Client: How can an antibody grip a site that mixes acids, arginines and exposed hydrophobic side chains across helices and a glycine-rich loop? The target is 6,7-dimethyl-8-ribityllumazine synthase from Cafeteria roenbergensis.

Target sequence: MASQSTSTSFEEKMAGLKSMETLNLSGFTKPVVILSTMWNLDVVSALVDGCRTELLRLGMPERLIVNIQVPGAFELPSAALEAAKAGPDAVAAVICIGVLIKGSTMHFEYISDAVSHGIMRVGLDTGVPTIFGVLTCLTDDQARERAGIAIGEGGPGHNHGIDWARTAGRMALLPEETAKALGAATASA

Starting Fv: VH: EVQLVESGGGLVQPDGSLRLSCAVSGYEEFWLYAYNWIRQAPGKGLEWVASVYVDGKTFYNPSVKGRITISRDDSKNTFYLQMNSLRAEDTAVYYCARSNQVYVIFRAGVWGQGTLVTVSS VL: DIQLTQSPSSLSASVGDRVTITCRASQSLSNYGINYLNWYQQKPGKAPKLLIYAGNILESGVPSRFSGSGSGTDFTLTISSLQPEDFATYYCQQSYRVPFTFGQGTKVEIK

Structure prediction before any mutation:
């Protein structure tokens, strides 16, 4: 039985999410803004490189990838709002990249919580996909692992910046895909 | 504007030693990158020799392990290749190269001009 | 260790021709959708120059007539319209795991 019915199956919708490795971003005309912090630059630089490399691999025009540094993770929500305030017709996505490593005080937890909520709020308030790319780690080694820094002998590590690029690309395409799906659902014979 | 300049090449006897240097200029974040030596024997292809990463971790081609050591001095923006127990097959032009900043996808984006090492019997 | 075999070993072509060079790896160079293969150009007496990384990403400043494609074990470098300055030897290189290895090279000669 072919899946050419007028309704889209749940499995086909889930397959779209599963294929983020094959997104095509070559048609983008609006910038993607990568905000990155200046602390733990070895880790943050790796994450930014992974993110930028994946956007390019998926076809994003290089001129549309905008990189802006901010002092620290606490500044990410404010900088994200500044980048996103012109709205989704002007900005395709904002990707917030940072690293927080737990210290001996509650500073880590307070900043992590504030940054998480602030970044979520920016995306909801502006309609611009705003990606939470802040590692919250217990150790420097954990942060390096999540940035893929431990590669070489055993093959490639997993750089989470790659995931954030894919999420940004998917969310930037989501409005068009949602409109298509809704249009297909209402197009009764 | 980043420049890599090799020095220290020359003629050396078998079983001899030689130290190559690569001075890096035109960029202020030397410490943020990985550095590499790649060699090319006369008329032959390219061979990766060694890498030193931002955390000081080093990797070597098995063909040179135990005889060759890569190191970096972040205070001098310089990295080195110490070669011991040299053999005729080590004769090559040695290039220093900077990998694009991190371990994610090794790629040698900036190269020096190369320095010739000749091991003659 | 990962072996890379390039085809052809050499070729001659005219200015304006489309040229393709293939690189076959002894095992997959793909992980999590990323291809760990690079392409370099080397002119006689000069250091190599990075052209393509991650299988298909053009290095900054490299002319757009160069492109890369492929995944897994099979990769291709394409020059869409060969120019006189493209006389060189081309190498593929895997960055999947140490020891990093190069293909044997493909020499491109202009007729």
């Amino acid at each position: 039985m072919a899946s050419q019915s007028t309704s889209t199956s749940f499995e086909e919708k889930m397959a779209g999410l599963k294929s983020m490795e094959t997104l095509n971003l070559s048609g983008f005309t609006k910038p993607v803004v990568i905000l990155s912090t200046m602390w733990n630059l070895d880790v943050v630089s790796a994450l930014v490189d992974g993110c930028r490399t994946e956007l390019l691999r998926l076809g994003m025009p290089e001129r549309l990838i905008v990189n802006i540094q901010v002092p620290g993770a606490f500044e990410l929500p404010s900088a994200a709002l500044e980048a996103a305030k012109a709205g989704p017709d002007a900005v395709a996505a904002v990707i917030c990249i940072g690293v927080l490593i737990k210290g001996s005080t509650m500073h880590f937890e307070y900043i992590s919580d504030a940054v998480s909520h602030g970044i979520m709020r920016v995306g909801l308030d502006t309609g611009v996909p705003t990606i939470f790319g802040v590692l919250t780690c217990l150790t420097d080694d954990q942060a390096r692992e999540r940035a893929g820094i431990a590669i070489g002998e055993g093959g490639p590590g997993h750089n989470h910046g790659i995931d954030w690029a894919r999420t940004a690309g998917r969310m930037a395409l989501l409005p068009e895909e949602t409109a298509k799906a809704l249009g297909a659902a209402t197009a009764s014979a | 504007e980043v420049q890599l300049v090799e020095s220290g090449g020359g003629l050396v006897q078998p079983d001899g030693s030689l130290r190559l240097s690569c001075a890096v200029s035109g960029y202020e974040e030397f410490w943020l990158y990985a550095y590499n030596w790649i060699r090319q024997a006369p008329g032959k292809g390219l061979e990766w020799v060694a890498s030193v990463y931002v955390d000081g971790k080093t990797f070597y081609n098995p063909s040179v392990k135990g005889r060759i050591t890569i190191s970096r001095d972040d205070s001098k923006n310089t990295f080195y290749l110490q070669m011991n127990s040299l053999r005729a097959e080590d004769t090559a032009v040695y290039y220093c190269a900077r990998s694009n900043q991190v371990y994610v996808i090794f790629r040698a984006g900036v190269w020096g001009q190369g320095t010739l090492v000749t091991v003659s019997s | 260790d990962i072996q890379l075999t390039q085809s052809p070993s050499s070729l001659s072509a005219s200015v304006g021709d489309r040229v393709t060079i293939t690189c076959r790896a002894s095992q997959s160079l793909s992980n999590y959708g990323i291809n760990y293969l690079n392409w370099y150009q080397q002119k006689p007496g000069k250091a190599p120059k990075l052209l393509i990384y991650a299988g298909n990403i053009l290095e900054s400043g490299v002319p757009s007539r160069f492109s890369g494609s492929g995944s897994g074990t099979d990769f291709t470098l394409t020059i869409s319209s060969l120019q006189p300055e493209d006389f060189a030897t081309y190498y593929c290189q895997q960055s999947y795991r140490v020891p990093f290895t190069f293909g044997q090279g493909t020499k491109v000669e202009i007729k």

Consultant: Generally, by covering nonpolar surface while giving buried polar groups a partner. The structures and binding effects here are computed predictions and may be mistaken. HC and LC mark the antibody's heavy and light chains, each numbered sequentially. Each mutant is compared with the parent, the best design so far.

Client: What does HC Y53F+Q101P do?

Consultant: The modelled interaction gets stronger, and this becomes the parent. HC F53 packs against target I151, where the tyrosine had no steady contact. HC P101 gives up the glutamine's faint contact with target S45 and D49, and HC V104 leaves target A46. Dropping the hydroxyl may suit a hydrophobic neighbor, but neither mutation is isolated.

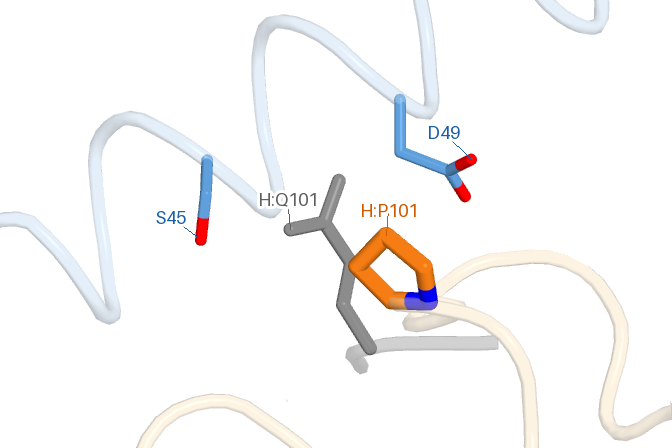
HC Q101P with target S45 and D49; close-ups show old side chains in gray, new ones in orange and target residues in blue. The close-ups each come from a single predicted structure, whose polar contacts are dashed; some don't hold up in repeat predictions, and the text doesn't count them.

Client: And HC V104T?

Consultant: Predicted binding is about the same, so the parent stays. The valine lies against target G50, N159 and I162, whereas the similarly shaped threonine hydrogen-bonds to target D49. The polar gain plausibly offsets the lost packing.

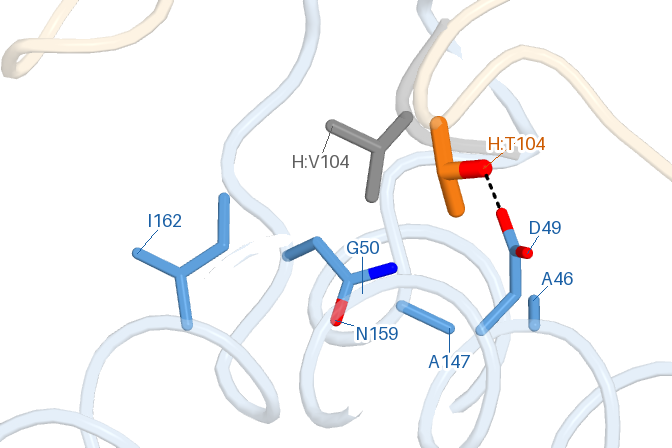
HC V104T with target D49, G50, N159 and I162.

Client: What about HC E29Y with LC G33R+Y36R+F100Q?

Consultant: The modelled interface deteriorates sharply. HC Y29 reaches target L41, and LC R33 trades a backbone hydrogen bond to target R57 for a salt bridge with target E21. LC R36 still meets target P156, but LC Q100 loses a slight contact with target I151, and LC I34 leaves target R57 and I162. The new salt bridge apparently cannot repay these losses.

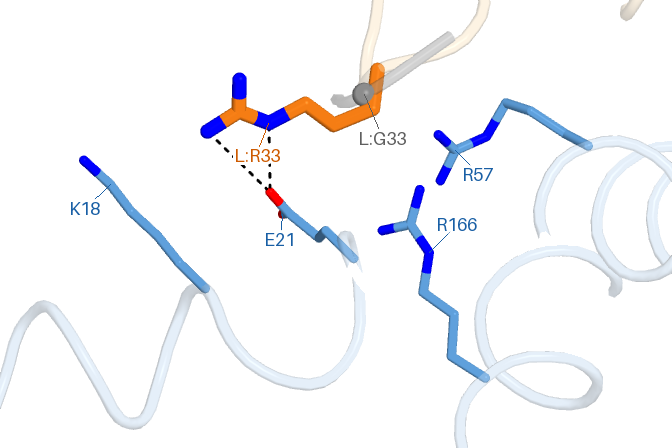
LC G33R with target E21, R57 and R166.

Client: How does LC I57V fare?

Consultant: It is predicted to strengthen binding and is carried forward. Valine keeps the isoleucine's contacts with target L56 and R57 but releases target T53. LC Y53 now covers that threonine, and LC N56 packs against target R57. Removing one carbon may let these neighbors settle closer.

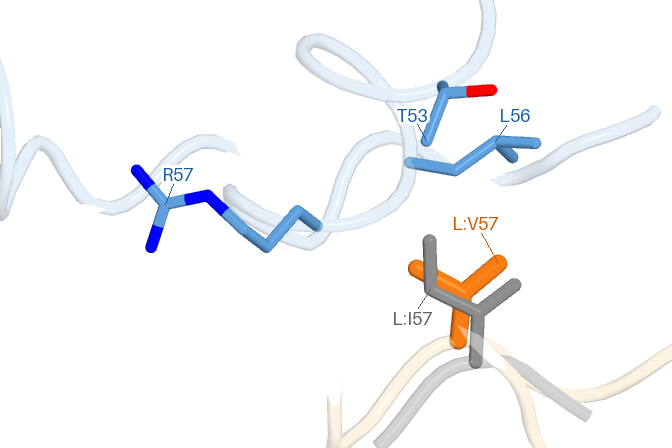
LC I57V with target T53, L56 and R57.

Client: Suppose we take HC Y103S with LC I34L+N56T+S60D?

Consultant: This is expected to be a weaker binder. HC S103 loses the tyrosine's packing on target I149 and I151, and LC T56 loses the hydrogen bond to target R57's backbone. LC D60 puts a negative charge near target E62, while LC L34 retains target I162. Lost contacts and repulsion could both contribute.

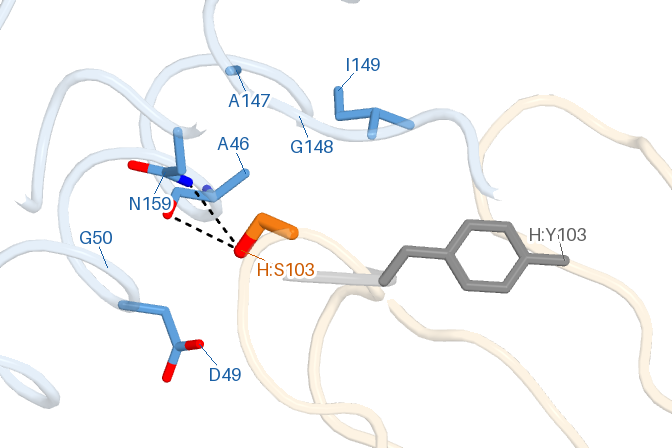
HC Y103S with target A46, A147, G148 and I149.

Client: And HC Y103S+V104I with LC Y32R+Y36K?

Consultant: The modelled interaction gets weaker. HC I104 gains target G50, T53 and I162, but HC S103 only brushes the loop. LC R32 hydrogen-bonds to target H158 while giving up the tyrosine's packing on target I162, D163 and R166 and its hydrogen bond to D163. LC K36 hardly reaches target P156. Flexible, charged chains may cover this surface less well than rings.

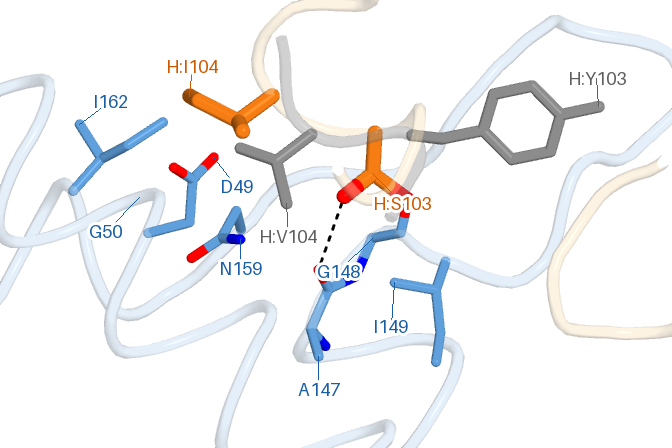
HC Y103S+V104I with target G50, I149, N159 and I162.

Client: What happens with HC R107K and LC Y32R+V57K+Y96W?

Consultant: Predicted binding is much weaker, with no reliable placement of the antibody. In the parent, HC R107 pairs with target D49, LC Y32 covers target H158, I162, D163 and R166, LC V57 meets target L56 and R57, and LC Y96 meets target P156. Lysine beside target R57 could be repelled, but the cause is unresolved.

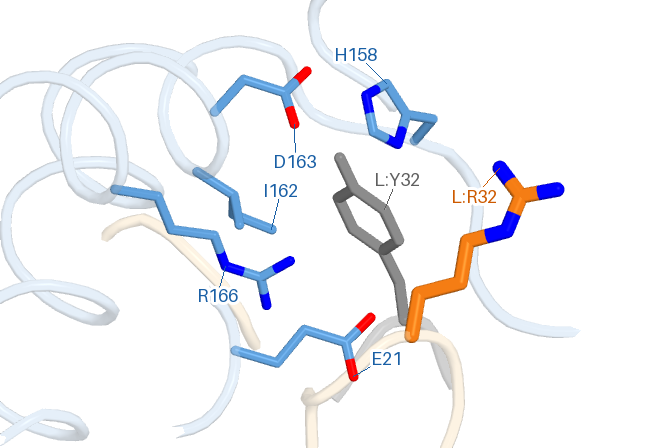
LC Y32R laid onto the parent's pose, with target H158, I162, D163 and R166.

Client: How about HC L32I with LC Y32W+Y36N+S60Y?

Consultant: The modelled interface is essentially as good as before, and the parent is retained. HC I32 keeps target L41 and adds D42, as neighboring HC residues also gain contacts there. LC W32 keeps target H158 and the backbone bond to R166 but loses I162 and D163. LC N36 leaves target P156, and LC Y60, like serine, only grazes target E62. Gains and losses may cancel.

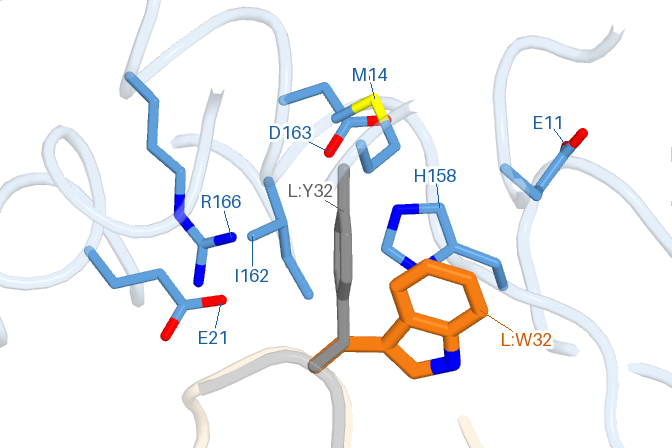
LC Y32W with target H158, I162, D163 and R166.

Client: And HC F59H+I105V+R107I with LC N56E?

Consultant: That combination is predicted to weaken binding. LC E56 swaps a hydrogen bond to target R57's backbone for a salt bridge with its side chain, while HC I107 forfeits the salt bridge to target D49. HC V105 moves from target T53 to I151, and HC H59 remains peripheral. LC Y32 also loses target I162 and its bond to D163. Leaving acids without these partners may outweigh the new pair.

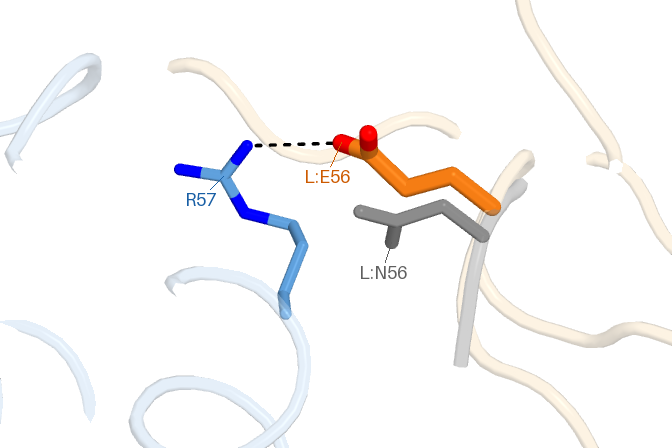
LC N56E with target R57.

Client: What does HC K57G+N100L give?

Consultant: Predicted binding hardly changes, so neither mutation is kept. HC position 57 has no steady target contact either way. HC L100 rests against target D49 instead of hydrogen-bonding to it, suggesting that this bond is dispensable, perhaps because HC R107 also partners the acid.

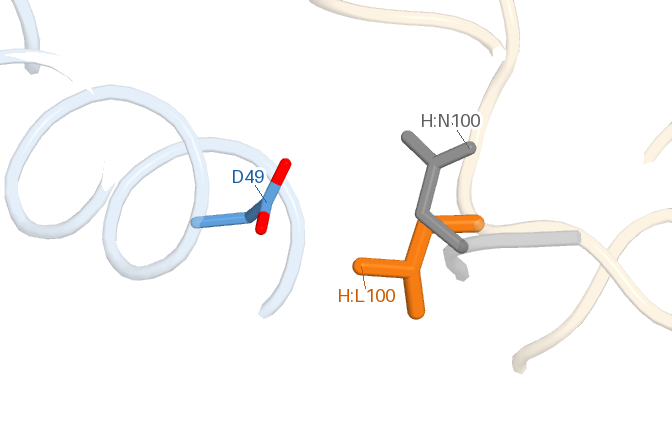
HC N100L with target D49.

Client: What about HC K57S with LC G33P+V57T+Y96F?

Consultant: It is expected to be a far weaker binder, and its pose is too uncertain to assign contacts. HC K57 had no steady contact to lose. Proline restricts the backbone at LC 33, which hydrogen-bonded to target R57. Threonine adds polarity beside target L56, and phenylalanine removes a hydroxyl from the ring on target P156. Any of these could matter.

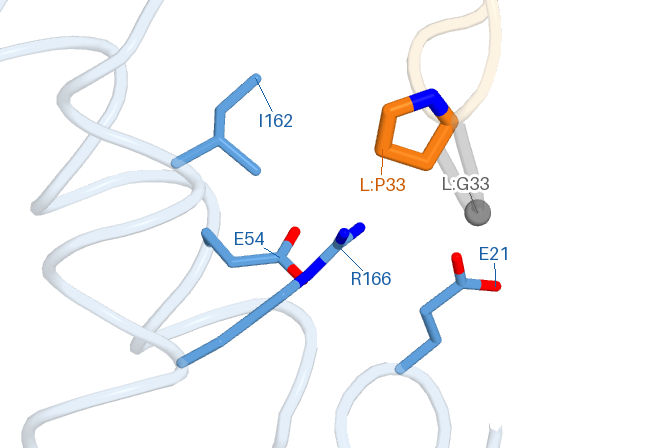
LC G33P with target E21, E54, I162 and R166.

Client: And LC V57G alone?

Consultant: The modelled interaction gets much weaker, leaving no trustworthy pose. Glycine removes the side chain that sat against target L56 and R57 and loosens the backbone. Since valine improves on isoleucine, I infer that this spot favors a compact hydrophobic group but still needs filling.

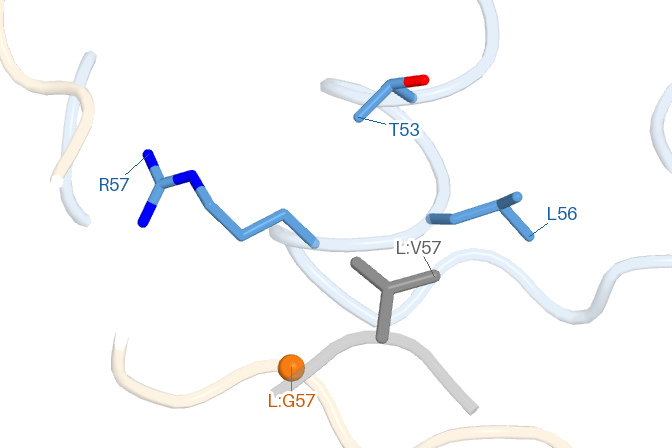
LC V57G with target T53, L56 and R57.

Client: How does HC L32W with LC Y36V+V57L+Y96I do?

Consultant: The modelled interface deteriorates greatly. HC W32 shifts from target L41 to D42 and S45, hydrogen-bonding to D42's backbone, and LC L57 keeps the valine's contacts. However, LC V36 and I96 both lose target P156, and LC Y32 loses target I162 and D163. Aromatic faces stack well on proline, so removing both rings is a plausible cause.

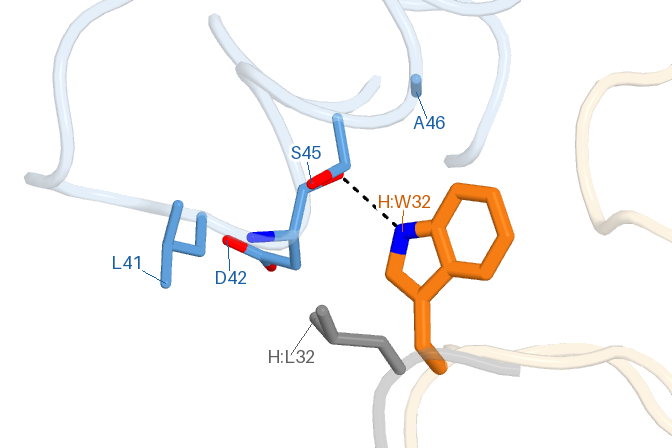
HC L32W with target L41, D42 and S45.

Client: And HC V54I+Y103G+V104T with LC N31Y?

Consultant: Predicted binding is stronger, making this the parent. HC I54 packs against target D42, which valine only grazed, and LC Y31 turns a faint contact with target P156 into packing on P156 and H158. HC G103 vacates target I149 and I151, and HC T104 moves over from target N159 to cover them. HC D55 gains a salt bridge with target R144. HC V104T was neutral alone, so its role may depend on the space glycine opens; no single mutation can take the credit.

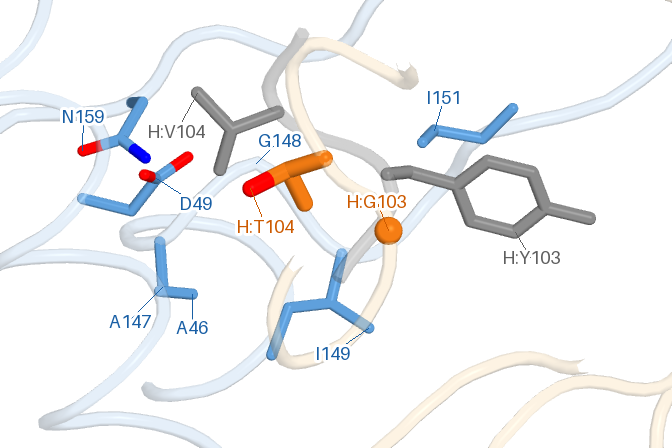
HC Y103G+V104T with target I149, I151 and N159.

Client: What about LC Y31F+Y32R+Y53E+R97W?

Consultant: This is predicted to weaken binding severely. LC F31 loses target H158, LC R32 loses target I162 and D163, and LC E53 leaves target T53. LC W97 shifts from target E153 to G154, G155 and P156, and the salt bridge between HC D55 and target R144 disappears. The added loop packing seemingly cannot replace so many contacts.

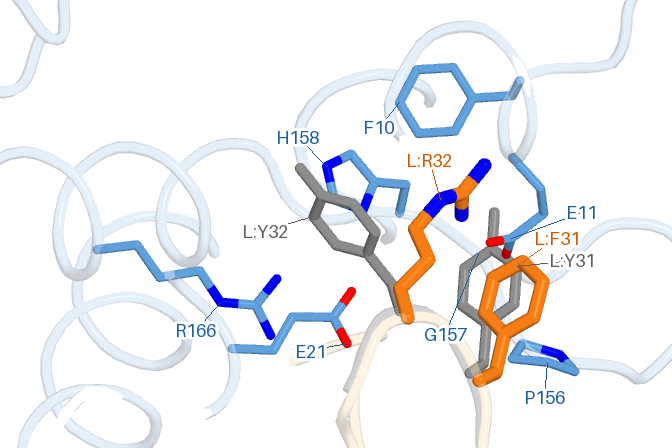
LC Y31F+Y32R with target P156, H158 and R166.

Client: Which design is best overall?

Consultant: The one carrying HC Y53F+V54I+Q101P+Y103G+V104T and LC N31Y+I57V. It is expected to be a much stronger binder than the start, and its modelled interface is confident.

Its sequence: VH: EVQLVESGGGLVQPDGSLRLSCAVSGYEEFWLYAYNWIRQAPGKGLEWVASVFIDGKTFYNPSVKGRITISRDDSKNTFYLQMNSLRAEDTAVYYCARSNPVGTIFRAGVWGQGTLVTVSS VL: DIQLTQSPSSLSASVGDRVTITCRASQSLSYYGINYLNWYQQKPGKAPKLLIYAGNVLESGVPSRFSGSGSGTDFTLTISSLQPEDFATYYCQQSYRVPFTFGQGTKVEIK

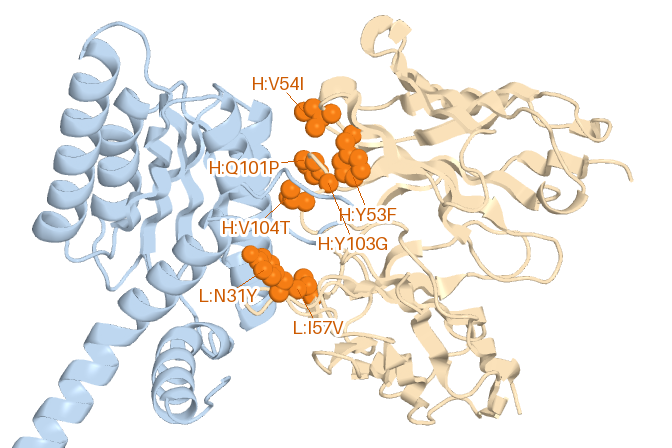
The final complex, target pale blue and antibody pale orange, with side chains that differ from the start as orange spheres.

Client: So what does this target want?

Consultant: The predictions favor a compact hydrophobic side chain at LC 57, valine rather than isoleucine or glycine, against target L56 and R57. They favor aromatic rings at LC 31, 32, 36 and 96 over target P156, H158 and I162, though some losses are tolerated alongside gains elsewhere. Target L41 and D42 suit aliphatic packing from HC 32 and 54, and target I149 and I151 can be covered from HC 103 or 104. The best model also pairs HC R107 with target D49 and HC D55 with target R144, and hydrogen-bonds LC G33 and N56 to target R57.

With less certainty, because these mutations came in groups, the predictions argue against arginine at LC 32, replacing LC G33, removing both LC 36 and 96 rings, placing an acid near target E62, or sacrificing existing contacts for a new salt bridge.